# Substitutions in a minibinder against a bacterial tail fiber protein

The target was a tail fiber protein from bacteria.

Target sequence: MSEPFIGQIILFGGNFAIRNFAQCDGQLLPISQNTALFSILGTMYGGDGRTTFALPDLRGRSPLHYGTGPGLPNYALGQRGGGGAVAAATEPDAPRLPNYLALNYQIALMGIFPSRN

Starting binder sequence: SFEDGEFIKEIRVSDDITISAYEQEDGSIGLVGRKLGEPLSADDIKDILDELDERYPDWLLPLRKDPDDPSVVYITPYGENVAEELQ

Computed backbone of the complex, before any changes:
């Protein structure tokens, strides 16, 4: 693969942002410098939609596919949630996580514009 | 906070808006945009970004608002030679 799709999210084993990528830390980007990415993301992750828009914030979060699966709740794209079972625990200040390994999620700012089917 | 880093310079955007540049421990550059005594509006953020884009047109300017102080925005510029161009 020669170039990523704009908006493609990858896992990276390093501790830095790859050229033309940004870490998924929920930061705001100027729309004027990122019009292609803005056309894909809009403000689903935040921002004012006039000057800025936000990237996903995956710090301390596991991704979940959006939509409504059979017998499951609806999850909107960009929706954040979880911690409900931890909040119901007897230790209110102790979030519970499964065994985990934190990795570096990054999103492509530049690349091939993804065509719709 | 970026302000824990080594101060490099200050850029004045307007009478009440400045950008202060700091070098972090890992060698990266952090910028702090601040409006004296008032919250930053969307227009103020645009003015900050325009000032940086005029001076450093090849930088990408991701930013974050301070969660507790609406007069402050943090910008992490990305580019080939950010530290060198800043001086």
């Amino acid at each position: 693969m020669s170039e990523p799709f704009i908006g493609q999210i990858i896992l990276f084993g390093g501790n830095f942002a790859i050229r033309n990528f940004a870490q998924c830390d929920g930061q705001l980007l100027p729309i004027s410098q990122n019009t292609a990415l803005f056309s894909i993301l809009g403000t689903m992750y935040g921002g004012d939609g006039r000057t800025t828009f936000a990237l996903p914030d995956l710090r301390g979060r596991s991704p979940l596919h959006y939509g409504t699966g059979p017998g499951l709740p609806n999850y909107a794209l960009g929706q954040r949630g979880g911690g409900g079972a931890v909040a119901a625990a007897t230790e209110p200040d102790a979030p519970r996580l499964p065994n985990y390994l934190a990795l570096n999620y990054q999103i492509a700012l530049m690349g091939i514009f993804p065509s719709r089917n | 906070s970026f302000e824990d880093g080594e101060f490099i310079k200050e850029i004045r955007v307007s009478d009440d808006i400045t950008i202060s540049a700091y070098e972090q421990e890992d060698g990266s550059i952090g910028l702090v945009g601040r409006k004296l005594g008032e919250p930053l509006s969307a227009d103020d953020i645009k003015d900050i970004l325009d000032e940086l884009d005029e001076r450093y047109p090849d930088w990408l300017l991701p930013l974050r608002k301070d969660p507790d102080d609406p007069s402050v925005v943090y910008i992490t510029p990305y580019g080939e030679n950010v530290a060198e161009e800043l001086q």

Nothing here was measured; every structure and every effect on binding is a computed prediction.

Trial 1. With E80->F, predicted binding dropped below that of the starting design, which served as the reference, the best design so far. Binder E80 sat in a loop and only grazed target R19. The variant could not be placed reliably on the target, so the new ring's contacts were unknown. Phenylalanine removed a negative charge near an arginine, perhaps costing a loose attraction.

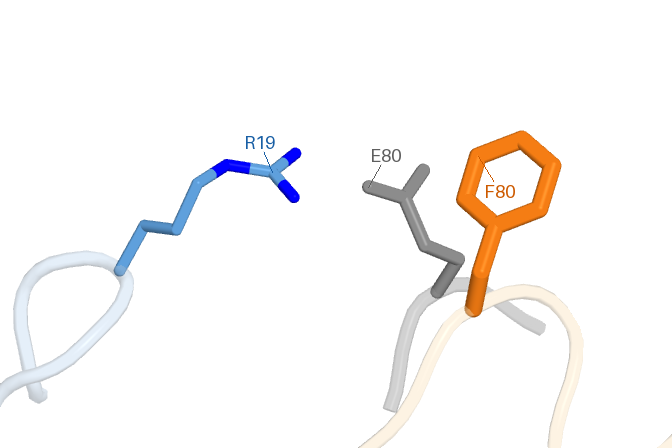
E80->F beside target R19, with the old side chain in gray, the new one in orange and the target in blue. Throughout, dashed lines are the polar contacts of just the one model drawn; the text counts only contacts that most of the models share.

Trial 2. In the model, E80->Q made the binder less sticky toward the target. Glutamine keeps nearly the size and shape of glutamate without its charge, yet this variant also lacked a dependable pose. That suggested the charge near target R19 mattered, since bulk could hardly explain this loss.

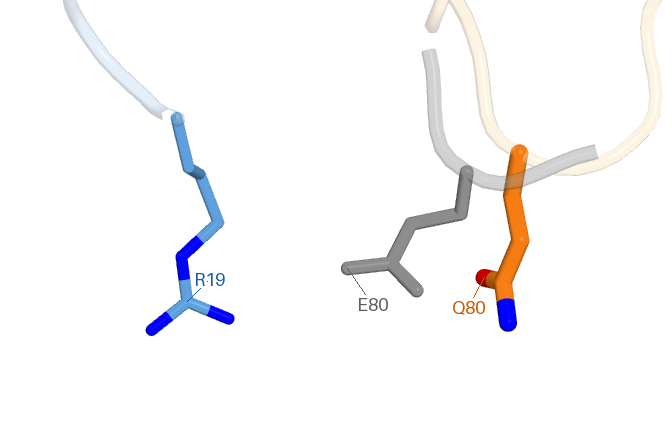
E80->Q beside target R19.

Trial 3. E80->R was a predicted step back from the reference. Arginine put a positive charge in the loop that had lain by target R19, and the binding pose was again uncertain. All three replacements were consistent with a useful attraction between binder E80 and that arginine, as charges can interact with little direct contact. E80 stayed.

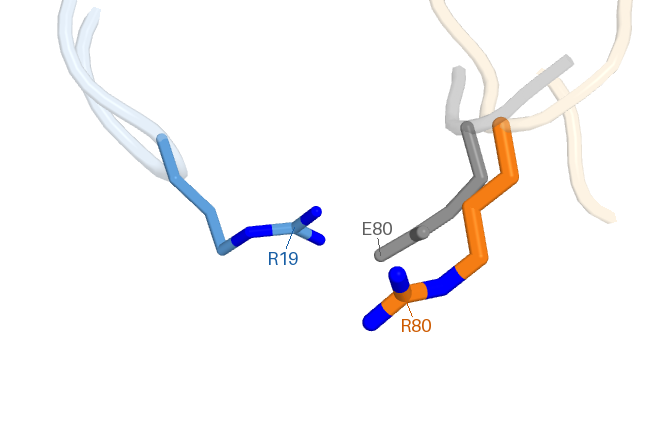
E80->R beside target R19.

Trial 4. The L49->G + L61->E + K65->E variant was predicted to bind far more weakly than the reference. Binder L49, in helix 1, had rested against target P30. In strand 4, binder L61 had made a backbone hydrogen bond to target Q33, and binder K65 had leaned on target L28. No reliable pose emerged. Glycine removes a packing side chain and tends to loosen helices, while glutamates suit nonpolar surfaces poorly, but the loss could not be assigned to any one substitution.

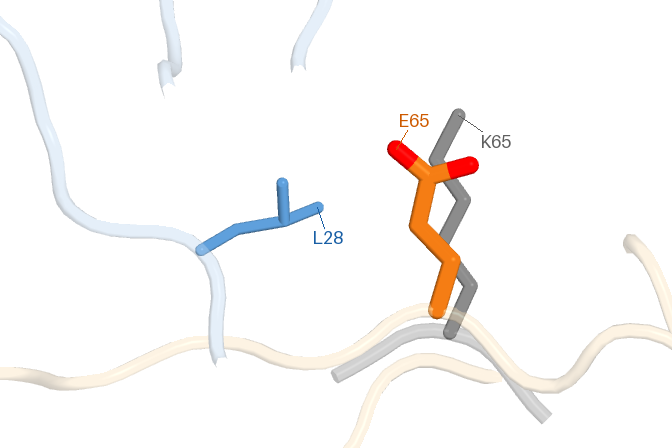
K65->E near target L28, with the variant laid onto the earlier design's pose.

Trial 5. Given I45->L, computed binding fell sharply. Binder I45, in helix 1, had only brushed target T51 and T52, and the variant had no trustworthy placement. Such light contacts did not explain so large a loss. Leucine differs from isoleucine only in its branching, so the exact shape may have mattered for seating the helix.

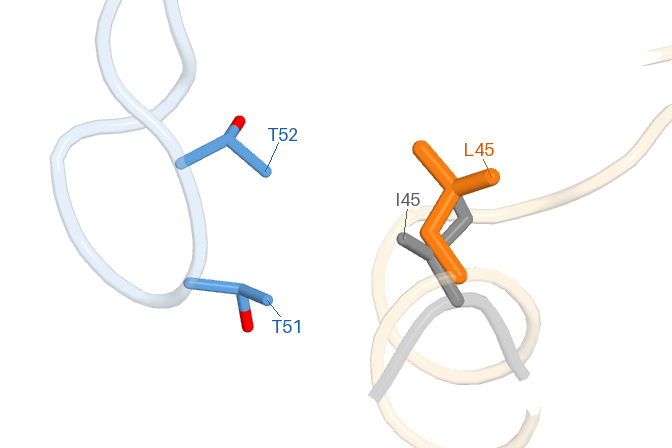
I45->L with target T51 and T52.

Trial 6. I45->Q left the modelled binder much less sticky than the reference. A polar amide replaced the hydrocarbon that had lain by target T51 and T52, and the pose was unresolved. With both a nonpolar and a polar replacement faring badly, a need for isoleucine's shape seemed plausible. The starting design remained the reference.

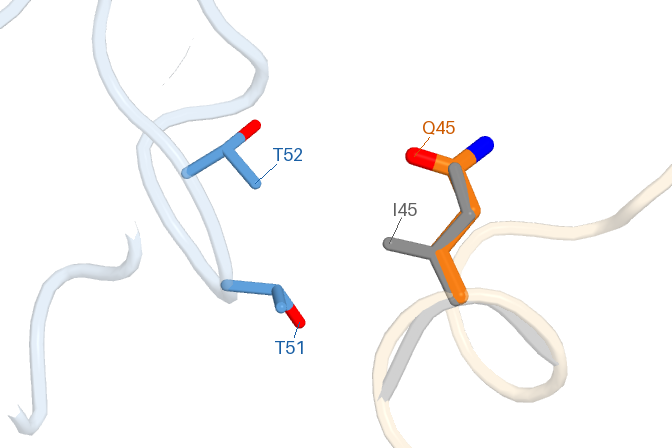
I45->Q near target T51 and T52, with the variant laid onto the earlier design's pose.

Trial 7. D53->M was a large predicted improvement on the reference. Binder D53, in helix 1, had formed a hydrogen bond to target Q33. Methionine gave up that bond and lay against both P30 and Q33 of the target, while binder L60 also came to rest on Q33. A flexible, nonpolar chain probably suited the proline ring better than a carboxylate, which is costly to withdraw from water. This variant became the reference.

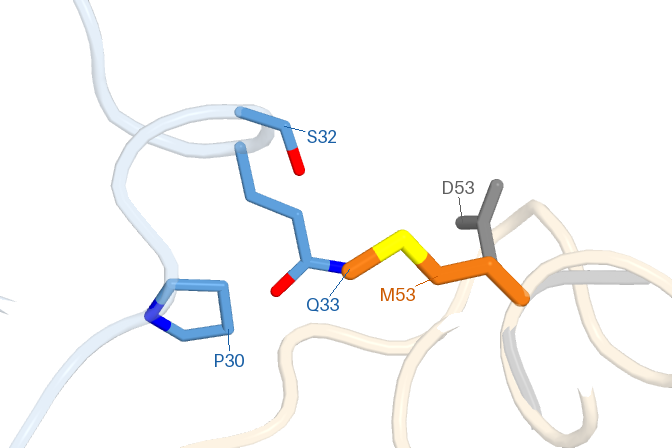
D53->M with target P30, S32 and Q33.

Trial 8. The R64->K variant was expected to bind less strongly than the new reference. Binder R64, in strand 4, had hydrogen-bonded to the backbone of target D25. Lysine formed a salt bridge with D25 instead, and both side chains touched target Q27 and sat near the like charge of target R59. Arginine's broad, flat tip may have fitted better. A new salt bridge was no guarantee of a gain, and R64 stayed.

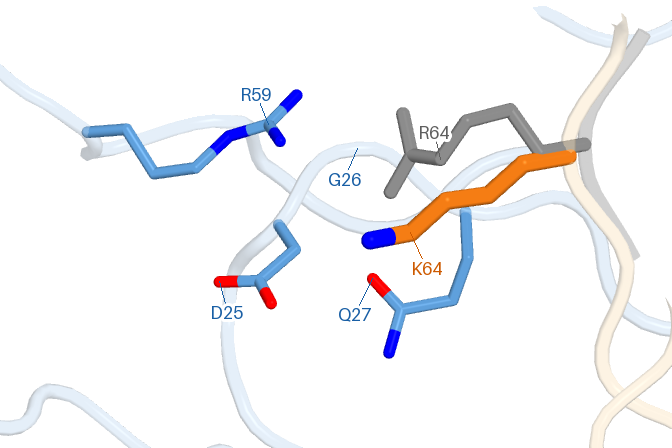
R64->K with target D25, G26, Q27 and R59.

Trial 9. With P62->F, predicted binding rose. Binder P62, in strand 4, had contacted target Q27, whereas phenylalanine reached across target A22, Q27, L29 and L109. The aromatic ring probably helped by covering a largely nonpolar patch beyond proline's reach. The gain came even though binder L60 lost its packing against target Q33. F62 joined M53 in the reference.

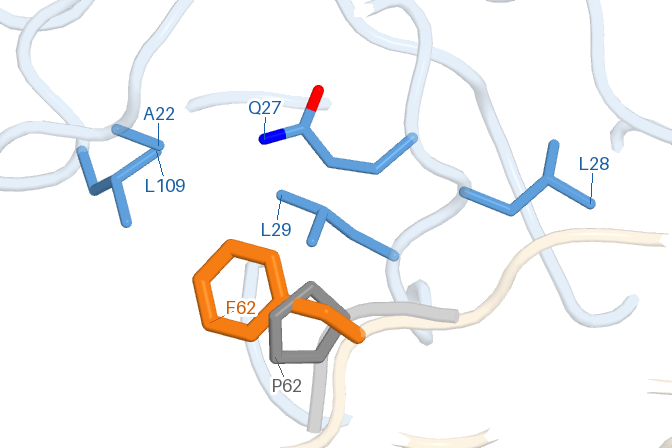
P62->F with target A22, Q27, L28, L29 and L109.

Trial 10. A42->E + L60->Q + Y78->R made the binder stickier in the model. In strand 5, binder Y78 had lacked a steady partner, but arginine hydrogen-bonded to the backbone of target F21. In helix 1, binder E42 kept alanine's contact with target D48 while bringing like charges together. In strand 4, binder L60 had grazed target Q33, and glutamine skimmed target Q33, L109 and M110. Elsewhere, binder D43 lost a salt bridge to target R50, binder L63 left target P30, and binder R64 lost its bond to the target D25 backbone. The new R78 bond was a plausible source of the gain, but no variant isolated it. All three substitutions entered the reference.

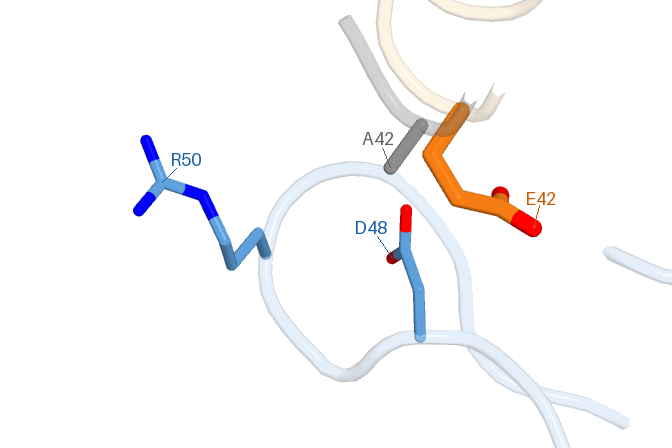
A42->E with target D48 and R50.

Trial 11. E42->Y + K46->Q + M53->K was a large predicted setback. All three lay in helix 1, and the binder shifted on the target. Binder Y42 rested against target D48 and R50 and made a backbone hydrogen bond to target T51. However, binder Q46 only brushed target S32 and T51, where lysine had packed against T51, and binder K53 kept none of methionine's hold on target P30 and Q33. The lost packing probably outweighed the new contacts.

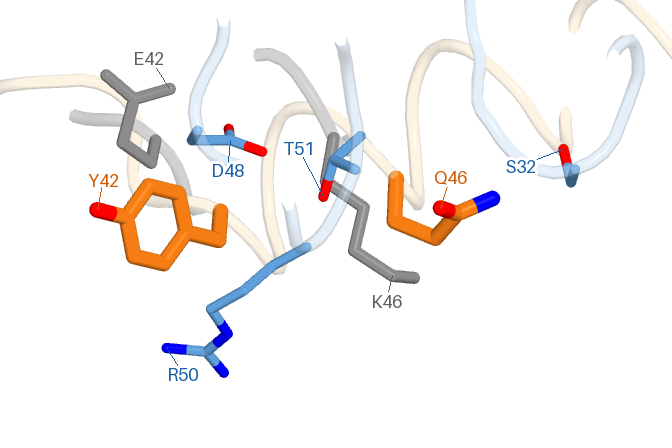
E42->Y + K46->Q with target S32, D48, R50 and T51.

Trial 12. The M53->Y + F62->L + L63->Y variant was computed to bind much more weakly than the reference. Binder M53 had covered target P30 and Q33, and binder F62 the patch around target L29. Binder L63, in strand 4, had both packed against target L28 and hydrogen-bonded to it, backbone to backbone. No dependable pose was found. The tyrosines may have been too bulky, or leucine too small to replace the ring, but these effects could not be separated.

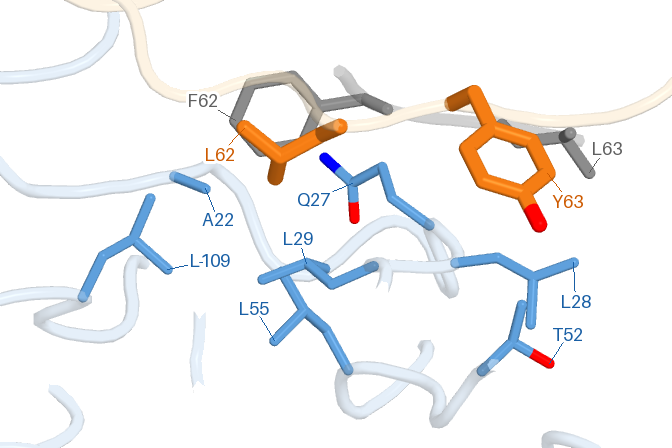
F62->L + L63->Y with target A22, Q27, L28, L29, T52, L55 and L109.

Trial 13. Given E42->Y alone, predicted binding stayed about level. Tyrosine removed the like charge beside target D48 and lay against target D48 and R50. Binder L63 gained contact with target L29 and P30, while binder K46 lost target T51, so the changes may have cancelled. The reference kept E42. This result suggested that the loss in trial 11 involved K46->Q, M53->K or both.

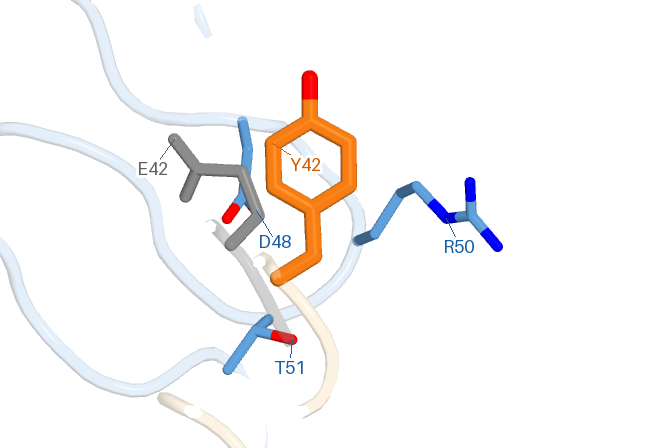
E42->Y with target D48, R50 and T51.

Trial 14. L49->H + L61->Y + R64->D made the modelled binder far less sticky. In the reference, binder L49 and L61 both pressed on target P30, L61 made its backbone hydrogen bond to target Q33, and binder R64 only grazed target Q27. The variant could not be placed with confidence. More polar rings may have fitted the proline poorly, and aspartate tends to destabilize strands, but no single cause was established.

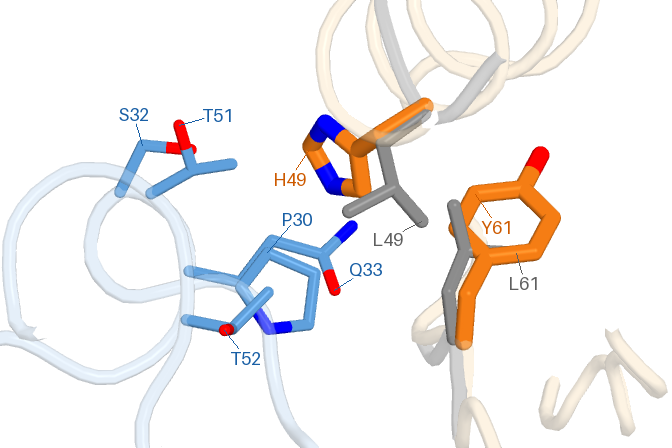
L61->Y + L49->H near target P30, S32, Q33, T51 and T52, with the variant laid onto the earlier design's pose.

Trial 15. The L63->V variant was predicted to bind about as strongly as the reference. Valine preserved both the backbone pairing with target L28 and the packing against it. That hydrogen bond uses no side-chain atoms, and valine is nonpolar and well suited to strands, which probably explained the tolerance. The reference kept L63.

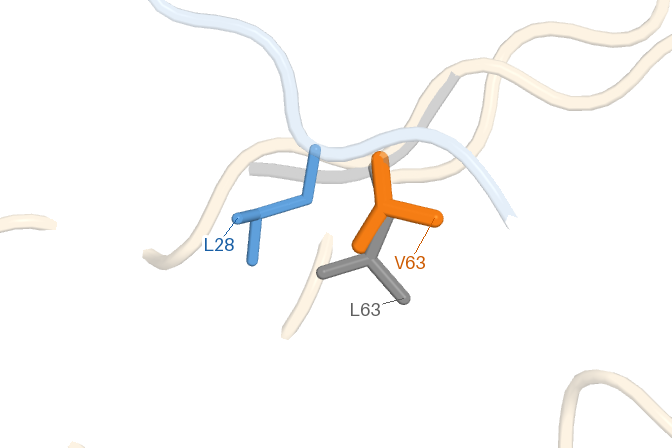
L63->V with target L28.

Trial 16. E42->R + L49->Y + F62->V was a steep predicted decline from the reference. Binder E42 had lain against target D48, binder L49 against target P30, and binder F62 across target A22, Q27, L29 and L109. Arginine might have complemented the aspartate, but there was no reliable pose to show it. Valine may have left the patch uncovered, and tyrosine may have crowded the proline, though neither was tested alone.

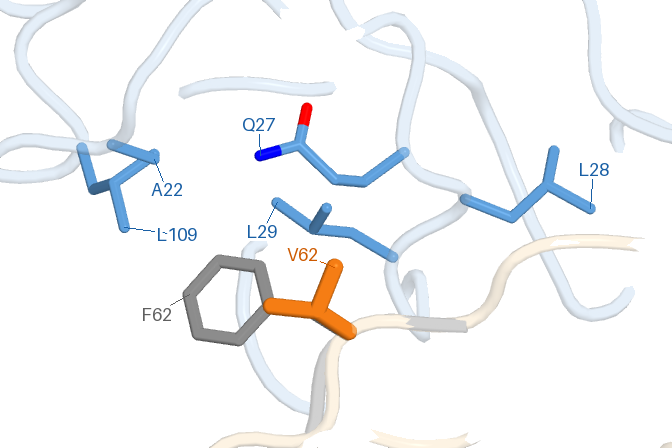
F62->V near target A22, Q27, L28, L29 and L109, with the variant laid onto the earlier design's pose.

The best design overall came from trial 10 and carried A42->E + D53->M + L60->Q + P62->F + Y78->R. It had a confidently modelled interface and was predicted to bind far better than the starting design.

Final binder sequence: SFEDGEFIKEIRVSDDITISAYEQEDGSIGLVGRKLGEPLSEDDIKDILDELMERYPDWQLFLRKDPDDPSVVYITPRGENVAEELQ

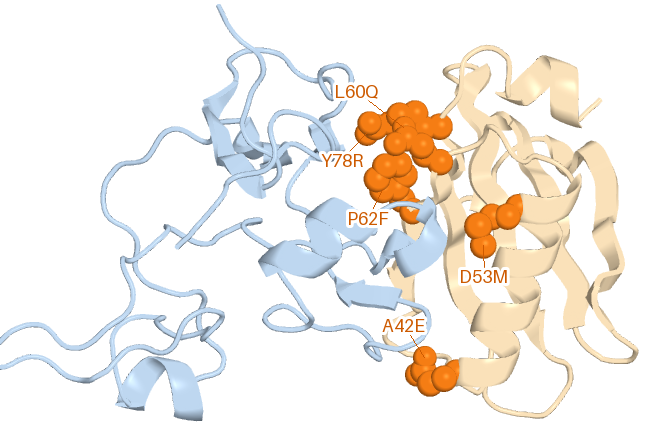
The whole final complex, with the target in pale blue, the binder in pale orange and the side chains that differ from the start as orange spheres.

The predictions favored a binder that covered target Q27 to Q33 with nonpolar side chains and backbone hydrogen bonds. The clearest preferences were for methionine at binder position 53, against target P30 and Q33, and phenylalanine at 62, across target A22, Q27, L29 and L109. Binder leucines 49 and 61 also met target P30, while binder W59 and L61 made backbone hydrogen bonds to target Q33. Binder position 63 paired with target L28 as either leucine or valine.

Around this core, binder K46 and K65 rested on target T51 and L28, respectively, and binder R78 reached the target F21 backbone, though their separate contributions were untested. Within the binder, the predictions favored keeping isoleucine at 45, arginine at 64 and glutamate at 80, while position 42 accepted glutamate or tyrosine. They disfavored combinations that shrank F62, replaced L49 or L61, or put lysine or tyrosine at 53.